Editing a nanobody against a bacterial rhamnosidase domain protein

The target is an alpha-L-rhamnosidase N-terminal domain-containing protein from Bacillota bacteria, possibly just one domain of it. The site spans several strands, a helix and nearby loops.

Target sequence: MVLPITKSARRFGYIIWNRSKNPEVEKMLDGLTTVKVYLNGFYLGEKKIDRKYYRISLGYKFTRALPEDAKFYVLKLEDKNKLKVECE

Starting nanobody (VHH) sequence: QVQLQESGGGLVQPGGSLTLSCAASGYTFSTHNMGWFRQAPGKENEGVAAIYAIDGPTTYADSVKGRFTISRDNAKDTVYLRMNSLKPEDTAIYYCASKRSGGRGSRGSYYWGQGTQVTVSS

Predicted complex (target, then binder):
Amino acid sequence: MVLPITKSARRFGYIIWNRSKNPEVEKMLDGLTTVKVYLNGFYLGEKKIDRKYYRISLGYKFTRALPEDAKFYVLKLEDKNKLKVECE
Amino acid sequence: QVQLQESGGGLVQPGGSLTLSCAASGYTFSTHNMGWFRQAPGKENEGVAAIYAIDGPTTYADSVKGRFTISRDNAKDTVYLRMNSLKPEDTAIYYCASKRSGGRGSRGSYYWGQGTQVTVSS
Repeated sequence: MVLPITKSARRFGYIIWNRSKNPEVEKMLDGLTTVKVYLNGFYLGEKKIDRKYYRISLGYKFTRALPEDAKFYVLKLEDKNKLKVECE
Repeated sequence: QVQLQESGGGLVQPGGSLTLSCAASGYTFSTHNMGWFRQAPGKENEGVAAIYAIDGPTTYADSVKGRFTISRDNAKDTVYLRMNSLKPEDTAIYYCASKRSGGRGSRGSYYWGQGTQVTVSS
């Protein structure tokens, strides 16, 4: 599934979704409190799922290092708890 | 033609040190995220360390934090993994991997080396 990389998400280091506009993210993450995050092919760590603000932290150093032409996160959950994050 | 060539593996005693190298050619190295994965017998491939393009942040698996250091030399198109305080559990084939940093076409630009064996045994 695809989420935009907003200016806020890039500046502060998040994957951010909207509960009403992106209900598929909630379904994908159902039953999980953490995920093992892989960003652009490499392991970033185990990250908490913030269900109060609908976000997962990648770390601002990583999101600010993404190329300027990266406009979307492409998300895939593998092996129950491995969140594979690509950028387009 | 893209190539990744690992070197520096070998047999070492527990507590010892090794430095792995991965020389890249055939593409623009500086725009790629670089990293190391390992696979031990009977286990799945596990991410060990990564360094993001160009001289971006580094990340490590919890099992190697404080013992392993990843670095890159964009002038030599080479990434390194310095491994200290080695344990028997670090025994694996270590693979260098390269992934184009984000933007258009990034999902299709994933390259792997052939692997180098690291064995930590008395």

Numbering runs sequentially along each chain rather than following an antibody scheme. At the start, several binder side chains surround target F42, while CDR2 meets the helix at target F62 and CDR3 reaches target E86 and E88. All structures and binding effects here come from computation, not measurement. Each candidate is made from, and compared with, the best design so far, called the baseline.

The first candidate combines N33H, P57N and G103S. Binder N33 rests on target F42, binder P57 on target K61 and F62, and binder G103 only grazes the surface. What's the verdict? Prediction: unfavourable, with much weaker binding. No reliable bound structure emerges, and the blame can't be assigned to any one edit.

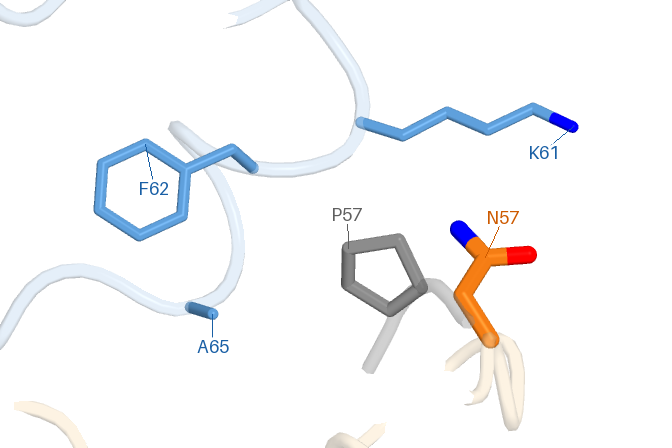
P57N near target K61, F62 and A65, with the old side chain gray, the new one orange and target residues blue. Here and below, any dashes link polar atoms that lie close in one sampled model; the discussion ignores those that don't recur across predictions.

G103T changes that CDR3 glycine alone, where it brushes target D69, A70, C87 and E88. What is the effect? Prediction: binding suffers badly. The binder has no convincing placement. Such faint contacts don't explain the loss, though the loop may struggle with threonine, which branches close to the backbone.

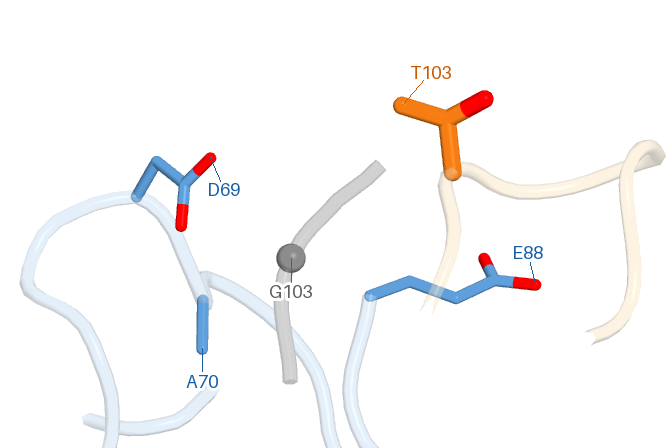
G103T, overlaid on the earlier pose, near target D69, A70 and E88.

T59M lengthens a CDR2 side chain that lies against target L44 and F62. How does it alter the interaction? Prediction: the interaction is greatly diminished. The complex becomes uncertain. Methionine suits hydrophobic neighbours in principle, but it may be too long for this space.

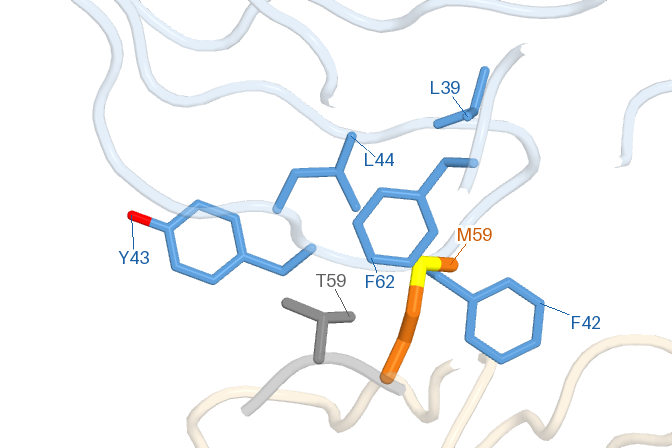
T59M among target L39, F42, Y43, L44 and F62.

Y110L replaces a CDR3 tyrosine that hydrogen-bonds to the backbone of target G41. Is binding enhanced? Prediction: yes, enhanced. Leucine gives up the hydrogen bond and nestles against target G41 and F42, suggesting that nonpolar contact with that ring is worth more here. Y110L enters the baseline.

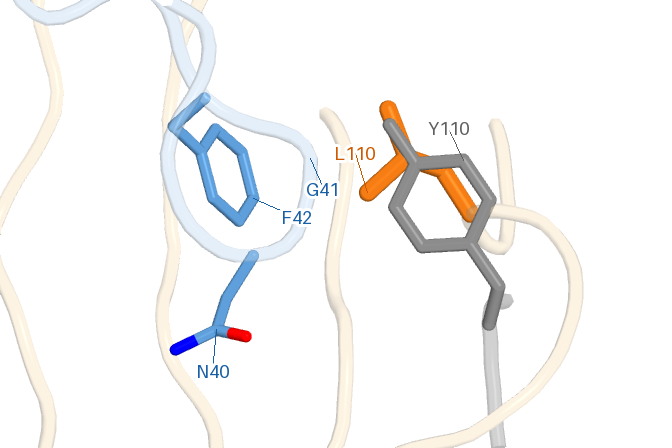
Y110L beside target N40, G41 and F42.

Next come T59D, G102Q and L110P. Binder T59 touches target L44 and F62 and now hydrogen-bonds to the L44 backbone. Binder G102 skims target P67, and binder L110 covers target G41 and F42. Does this set strengthen the hold? Prediction: no, binding gets far weaker. There is no dependable structure to inspect. A charge beside hydrophobic residues or a proline constraining CDR3 could each contribute.

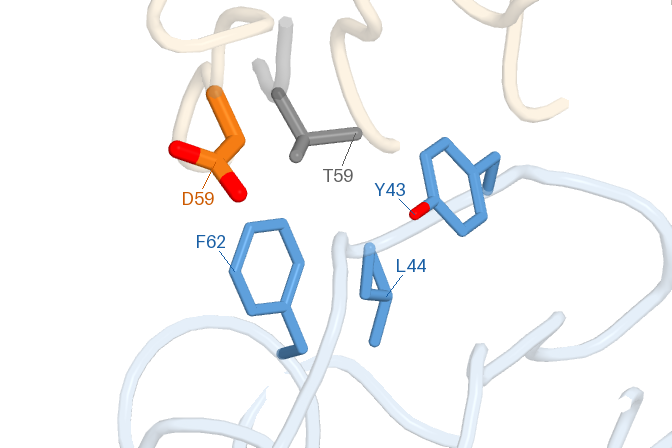
T59D near target Y43, L44 and F62.

G103R puts a long, positive side chain where the binder's glycine only just reaches target D69. Would I regret ordering it? Prediction: not really; binding is about unchanged. Arginine lies against target E88 with no evident benefit, so the baseline stays. Size alone therefore seems an unlikely explanation for the threonine result.

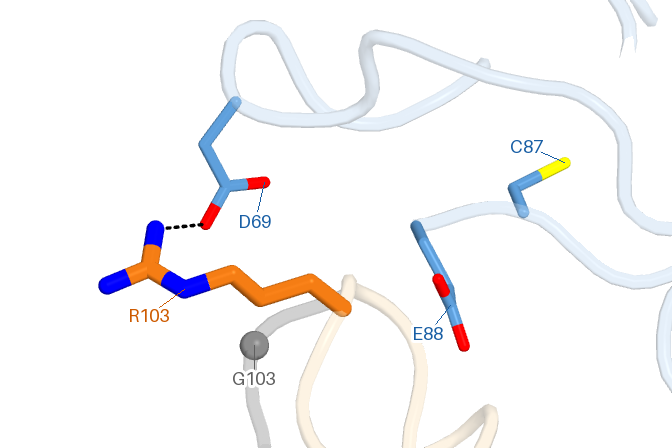
G103R near target D69, C87 and E88.

Another candidate carries Y52F, D55G and S106Y. Binder Y52 touches target L39 and F62 and hydrogen-bonds to the L39 backbone. Binder D55 has no lasting contact, and binder S106 grazes target E86 and C87. What's the verdict on these three? Prediction: favourable, as binding improves.

Without the hydroxyl, binder F52 meets target L39, F42, L44 and F62, a hydrophobic patch that plausibly prefers a plain ring. Binder Y106 leans on target C87, while binder G55 still has no steady partner. Elsewhere, binder N33 gains a hydrogen bond to target N40, and binder I54 reaches target A65 and P67. The credit can't be divided, and all three edits join the baseline.

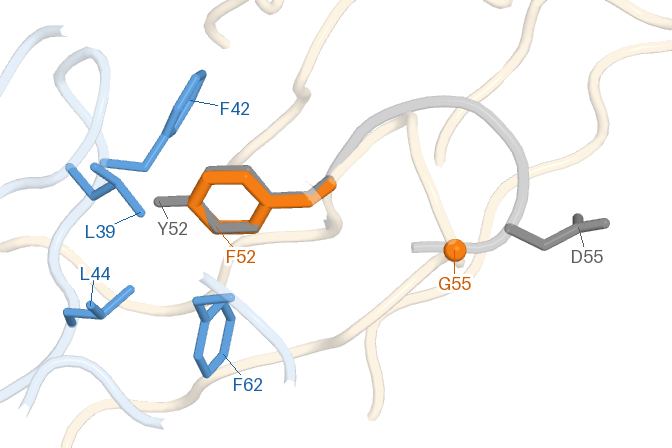
Y52F and D55G, with target L39, F42, L44 and F62.

K99R keeps the charge of a CDR3 lysine that touches target N40 and forms a salt bridge with target E86. How would we characterise the effect? Prediction: unfavourable, as binding suffers. Arginine keeps both contacts, adding one with target F42 and a hydrogen bond to the target N40 backbone. However, binder N33 loses its bond to N40, and binder A97 comes off F42. The larger group seems to gain contacts at its neighbours' expense.

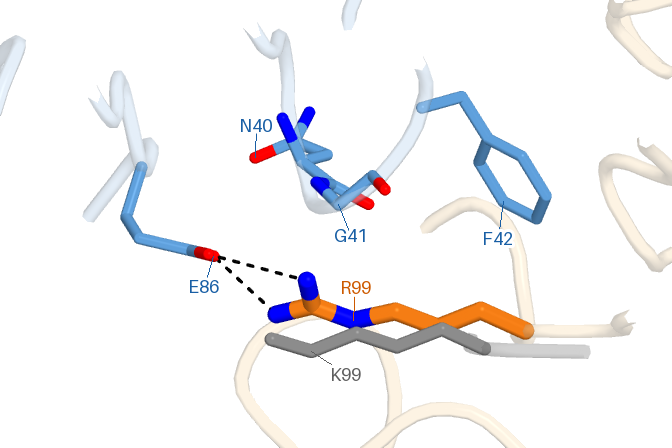
K99R among target N40, G41, F42 and E86.

M34I alters a CDR1 residue in only glancing contact with target F42. What happens to the interaction? Prediction: it is sharply diminished. Isoleucine's contact is just as faint. Binder T59 gains a hydrogen bond to the target Y43 backbone, but binder N33 loses its bond to target N40, and binder I54 leaves target A65 and P67. Position 34 usually faces a nanobody's core, so the effect may come through loop shape.

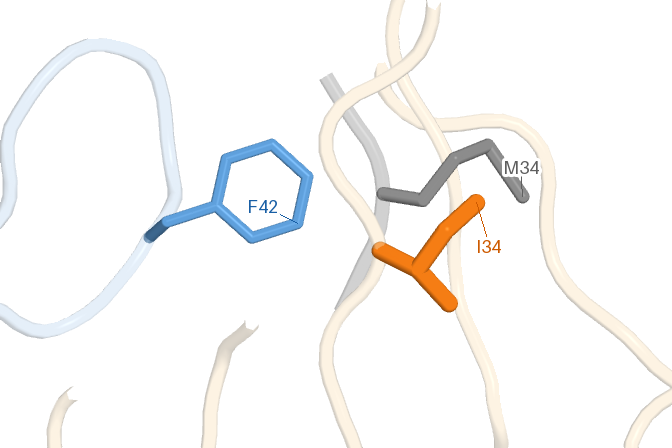
M34I near target F42.

Now take N33S, S101N and Y106I. Binder N33 bonds to target N40 and touches target F42, binder S101 brushes target N40 and P67, and binder Y106 meets target C87. Does this candidate enhance binding? Prediction: no, it is greatly diminished. Binder S33 keeps the ring contact without the hydrogen bond, N101 settles on target P67, and binder I106 finds no steady partner. CDR2 also loses contact with target A65 and P67. Any of these losses could matter.

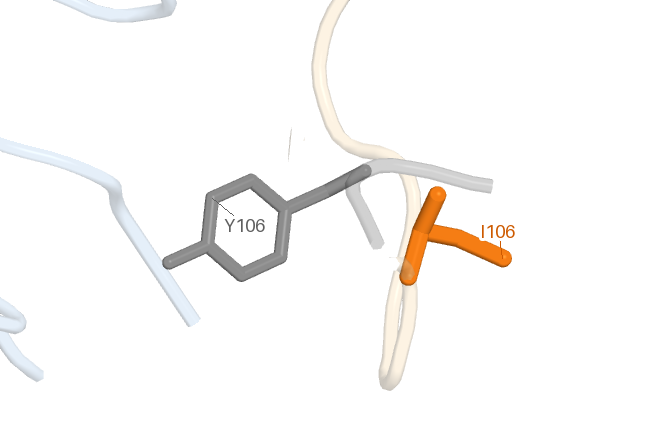
Y106I, with the old binder overlaid on the new pose and no target residue close enough to draw.

A50T, G102N and L110G arrive together. Binder A50 and L110 both touch target F42, L110 also touches target G41, and binder G102 skims target P67. Is the hold stronger? Prediction: no, binding gets much weaker. The bound arrangement is unresolved. Crowding F42 at one position while uncovering it at another is a possible cause.

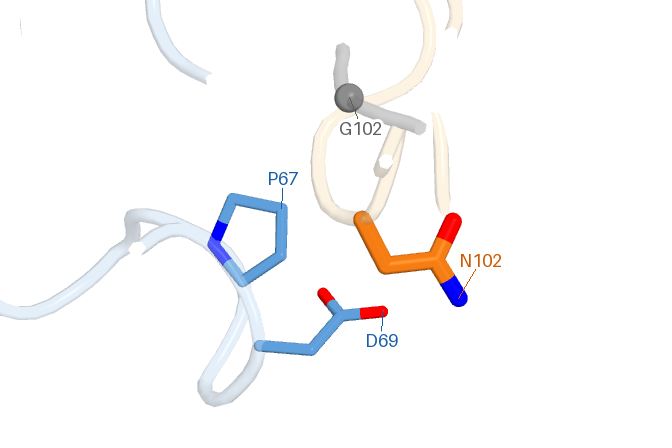
G102N near target P67 and D69.

F52P, P57K and T58D all fall in CDR2. Binder F52 covers the hydrophobic patch, binder P57 lies along target K61, F62 and A65, and binder T58 grazes F62. Is this an order I'd regret? Prediction: probably; binding gets far worse. No trustworthy complex emerges. Removing the ring and placing a positive charge near target K61 are both suspects.

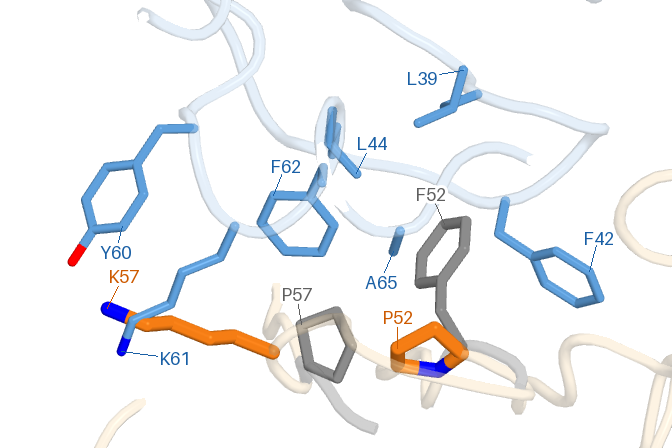
F52P and P57K, overlaid on the earlier pose, near target L39, F42, L44, K61, F62 and A65.

Consider F52V, A97G and S101V. Binder F52 and A97 share contact with target F42, and binder S101 lightly touches target N40 and P67. What's the verdict here? Prediction: unfavourable, with far weaker binding. The binder can't be placed reliably. Shrinking the side chains at 52 and 97 may leave the patch poorly covered, although S101V could also contribute.

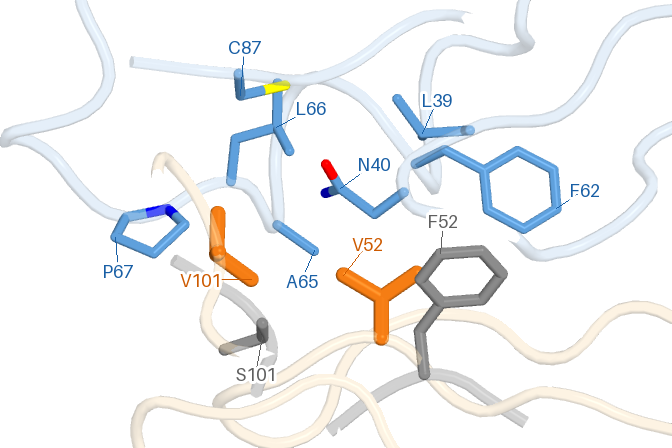
F52V and S101V near target L39, N40, F62 and P67.

N33F puts a ring in place of the binder amide that bonds to target N40 and touches target F42. What does it do to binding? Prediction: binding suffers heavily. Phenylalanine touches both residues but cannot make the hydrogen bond, and the binder shifts. Binder E44 loses its salt bridge with target K82, and CDR2 loses contacts with target L44 and A65. This spot appears to need asparagine's particular size and polarity.

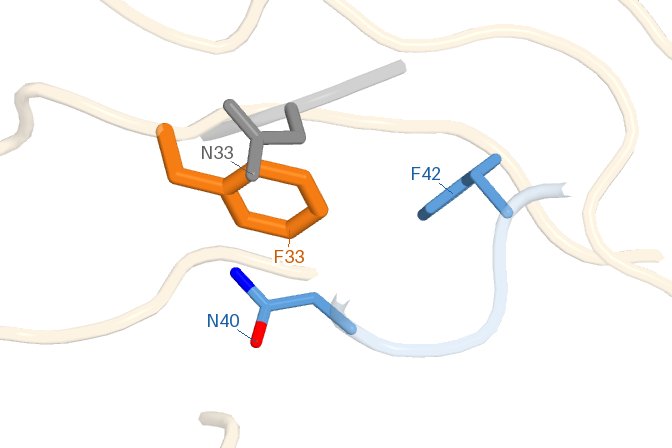
N33F beside target N40 and F42.

N33I, G35V and K99S form the next candidate. Binder N33 and K99 both engage target N40, K99 also pairs with target E86, and binder G35 just reaches target F42. How does the interaction change? Prediction: it is severely diminished. With no credible structure, the cause is uncertain, but the edits remove the groups behind a hydrogen bond and a salt bridge while adding bulk near F42.

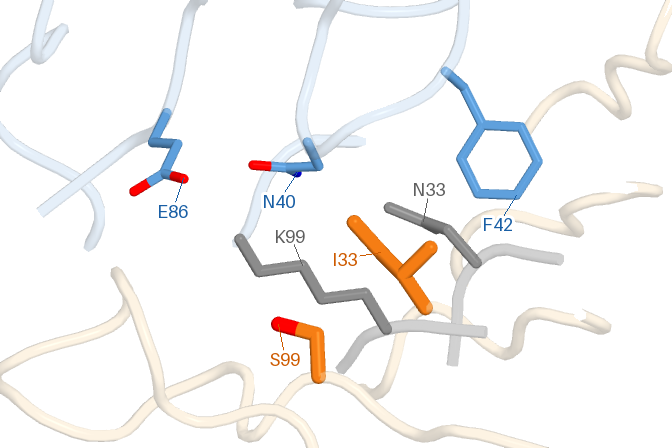
N33I and K99S near target N40, F42 and E86.

Y106F removes the hydroxyl from the CDR3 tyrosine resting on target C87. Is binding enhanced by this edit? Prediction: yes, it is. The ring now lies across target V74, L75, K76, K84 and E86, and binder R104 and G105 form backbone-to-backbone hydrogen bonds with target C87. A plain ring probably sits more easily on the valine and the nonpolar stems of the charged residues, letting the loop align with the strand. Y106F joins the baseline.

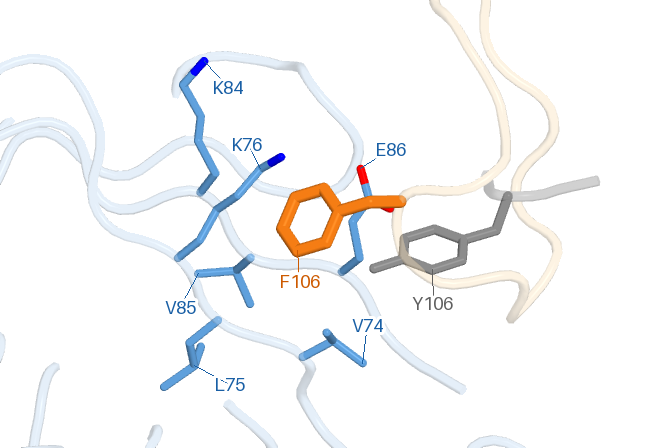
Y106F, with the old binder overlaid on the new pose, near target V74, L75, K76, K84 and E86.

P57D, G103S and L110V come as a set. Binder P57 touches target K61, F62 and A65, binder G103 brushes target P67, C87 and E88, and binder L110 covers target G41 and F42. Do they tighten the hold? Prediction: no, binding gets much weaker. Binder D57 gains a salt bridge with target K61, binder S103 bonds to target N40, and binder R104 pairs with target D69. But binder V110 has no steady contact, binder F52 leaves target L39 and F42, and R104 loses its backbone bond to target C87. The new polar contacts apparently cannot repay those losses.

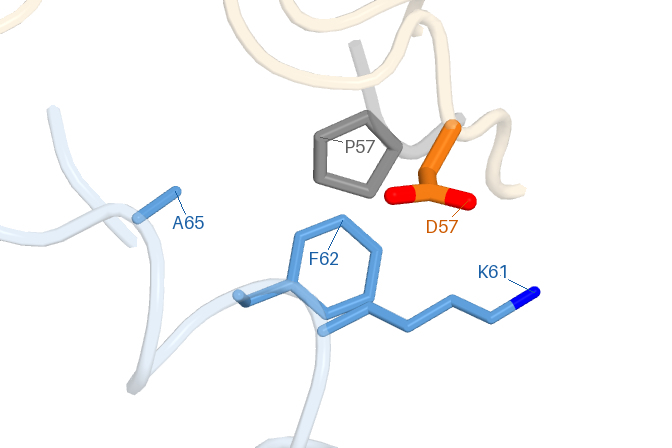
P57D near target K61, F62 and A65.

N33F is also tried on this baseline, where binder N33 still bonds to target N40 and touches target F42. Would I regret ordering this version? Prediction: probably; binding gets far worse. The ring again touches both residues without the hydrogen bond, and the binder moves. The salt bridge to target K82 breaks, and binder F52 comes off target F42 and L44, suggesting the same poor fit as before.

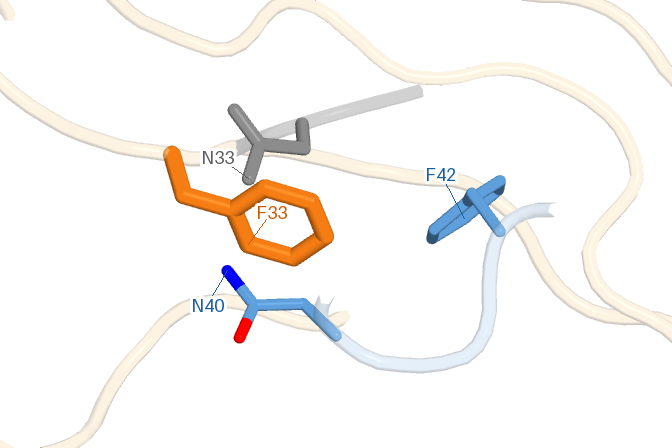
N33F with target N40 and F42.

The best design carries Y52F, D55G, S106F and Y110L. It is predicted to bind far better than the starting nanobody, and its interface is modelled with confidence.

Final sequence: QVQLQESGGGLVQPGGSLTLSCAASGYTFSTHNMGWFRQAPGKENEGVAAIFAIGGPTTYADSVKGRFTISRDNAKDTVYLRMNSLKPEDTAIYYCASKRSGGRGFRGSLYWGQGTQVTVSS

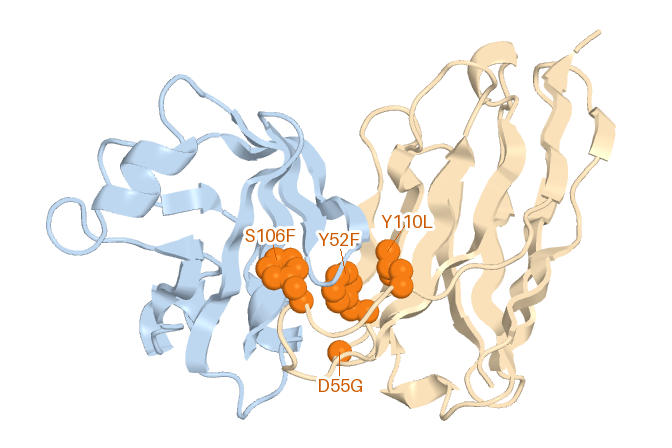
The final complex, with the target pale blue, the binder pale orange and side chains that differ from the start as orange spheres.

The predictions favor close nonpolar cover of target F42 and its neighbours L39, L44 and F62. The binder supplies it with phenylalanine at 52 and leucine at 110, supported by F37, the small A50 and A97, and T59, while its I54 and P57 rest on the target's helix. Phenylalanine at binder 106 suits the strand surface around target V74, with the adjoining loop backbone bonded to target C87.

They also favor keeping the binder's polar anchors: N33 with target N40, K99 with target E86, and E44 with target K82. The single edits to avoid are a ring at binder 33, isoleucine at 34, methionine at 59, arginine at 99 and threonine at 103. More broadly, added hydrogen bonds and salt bridges are not predicted to help when the packing around target F42 is lost along the way.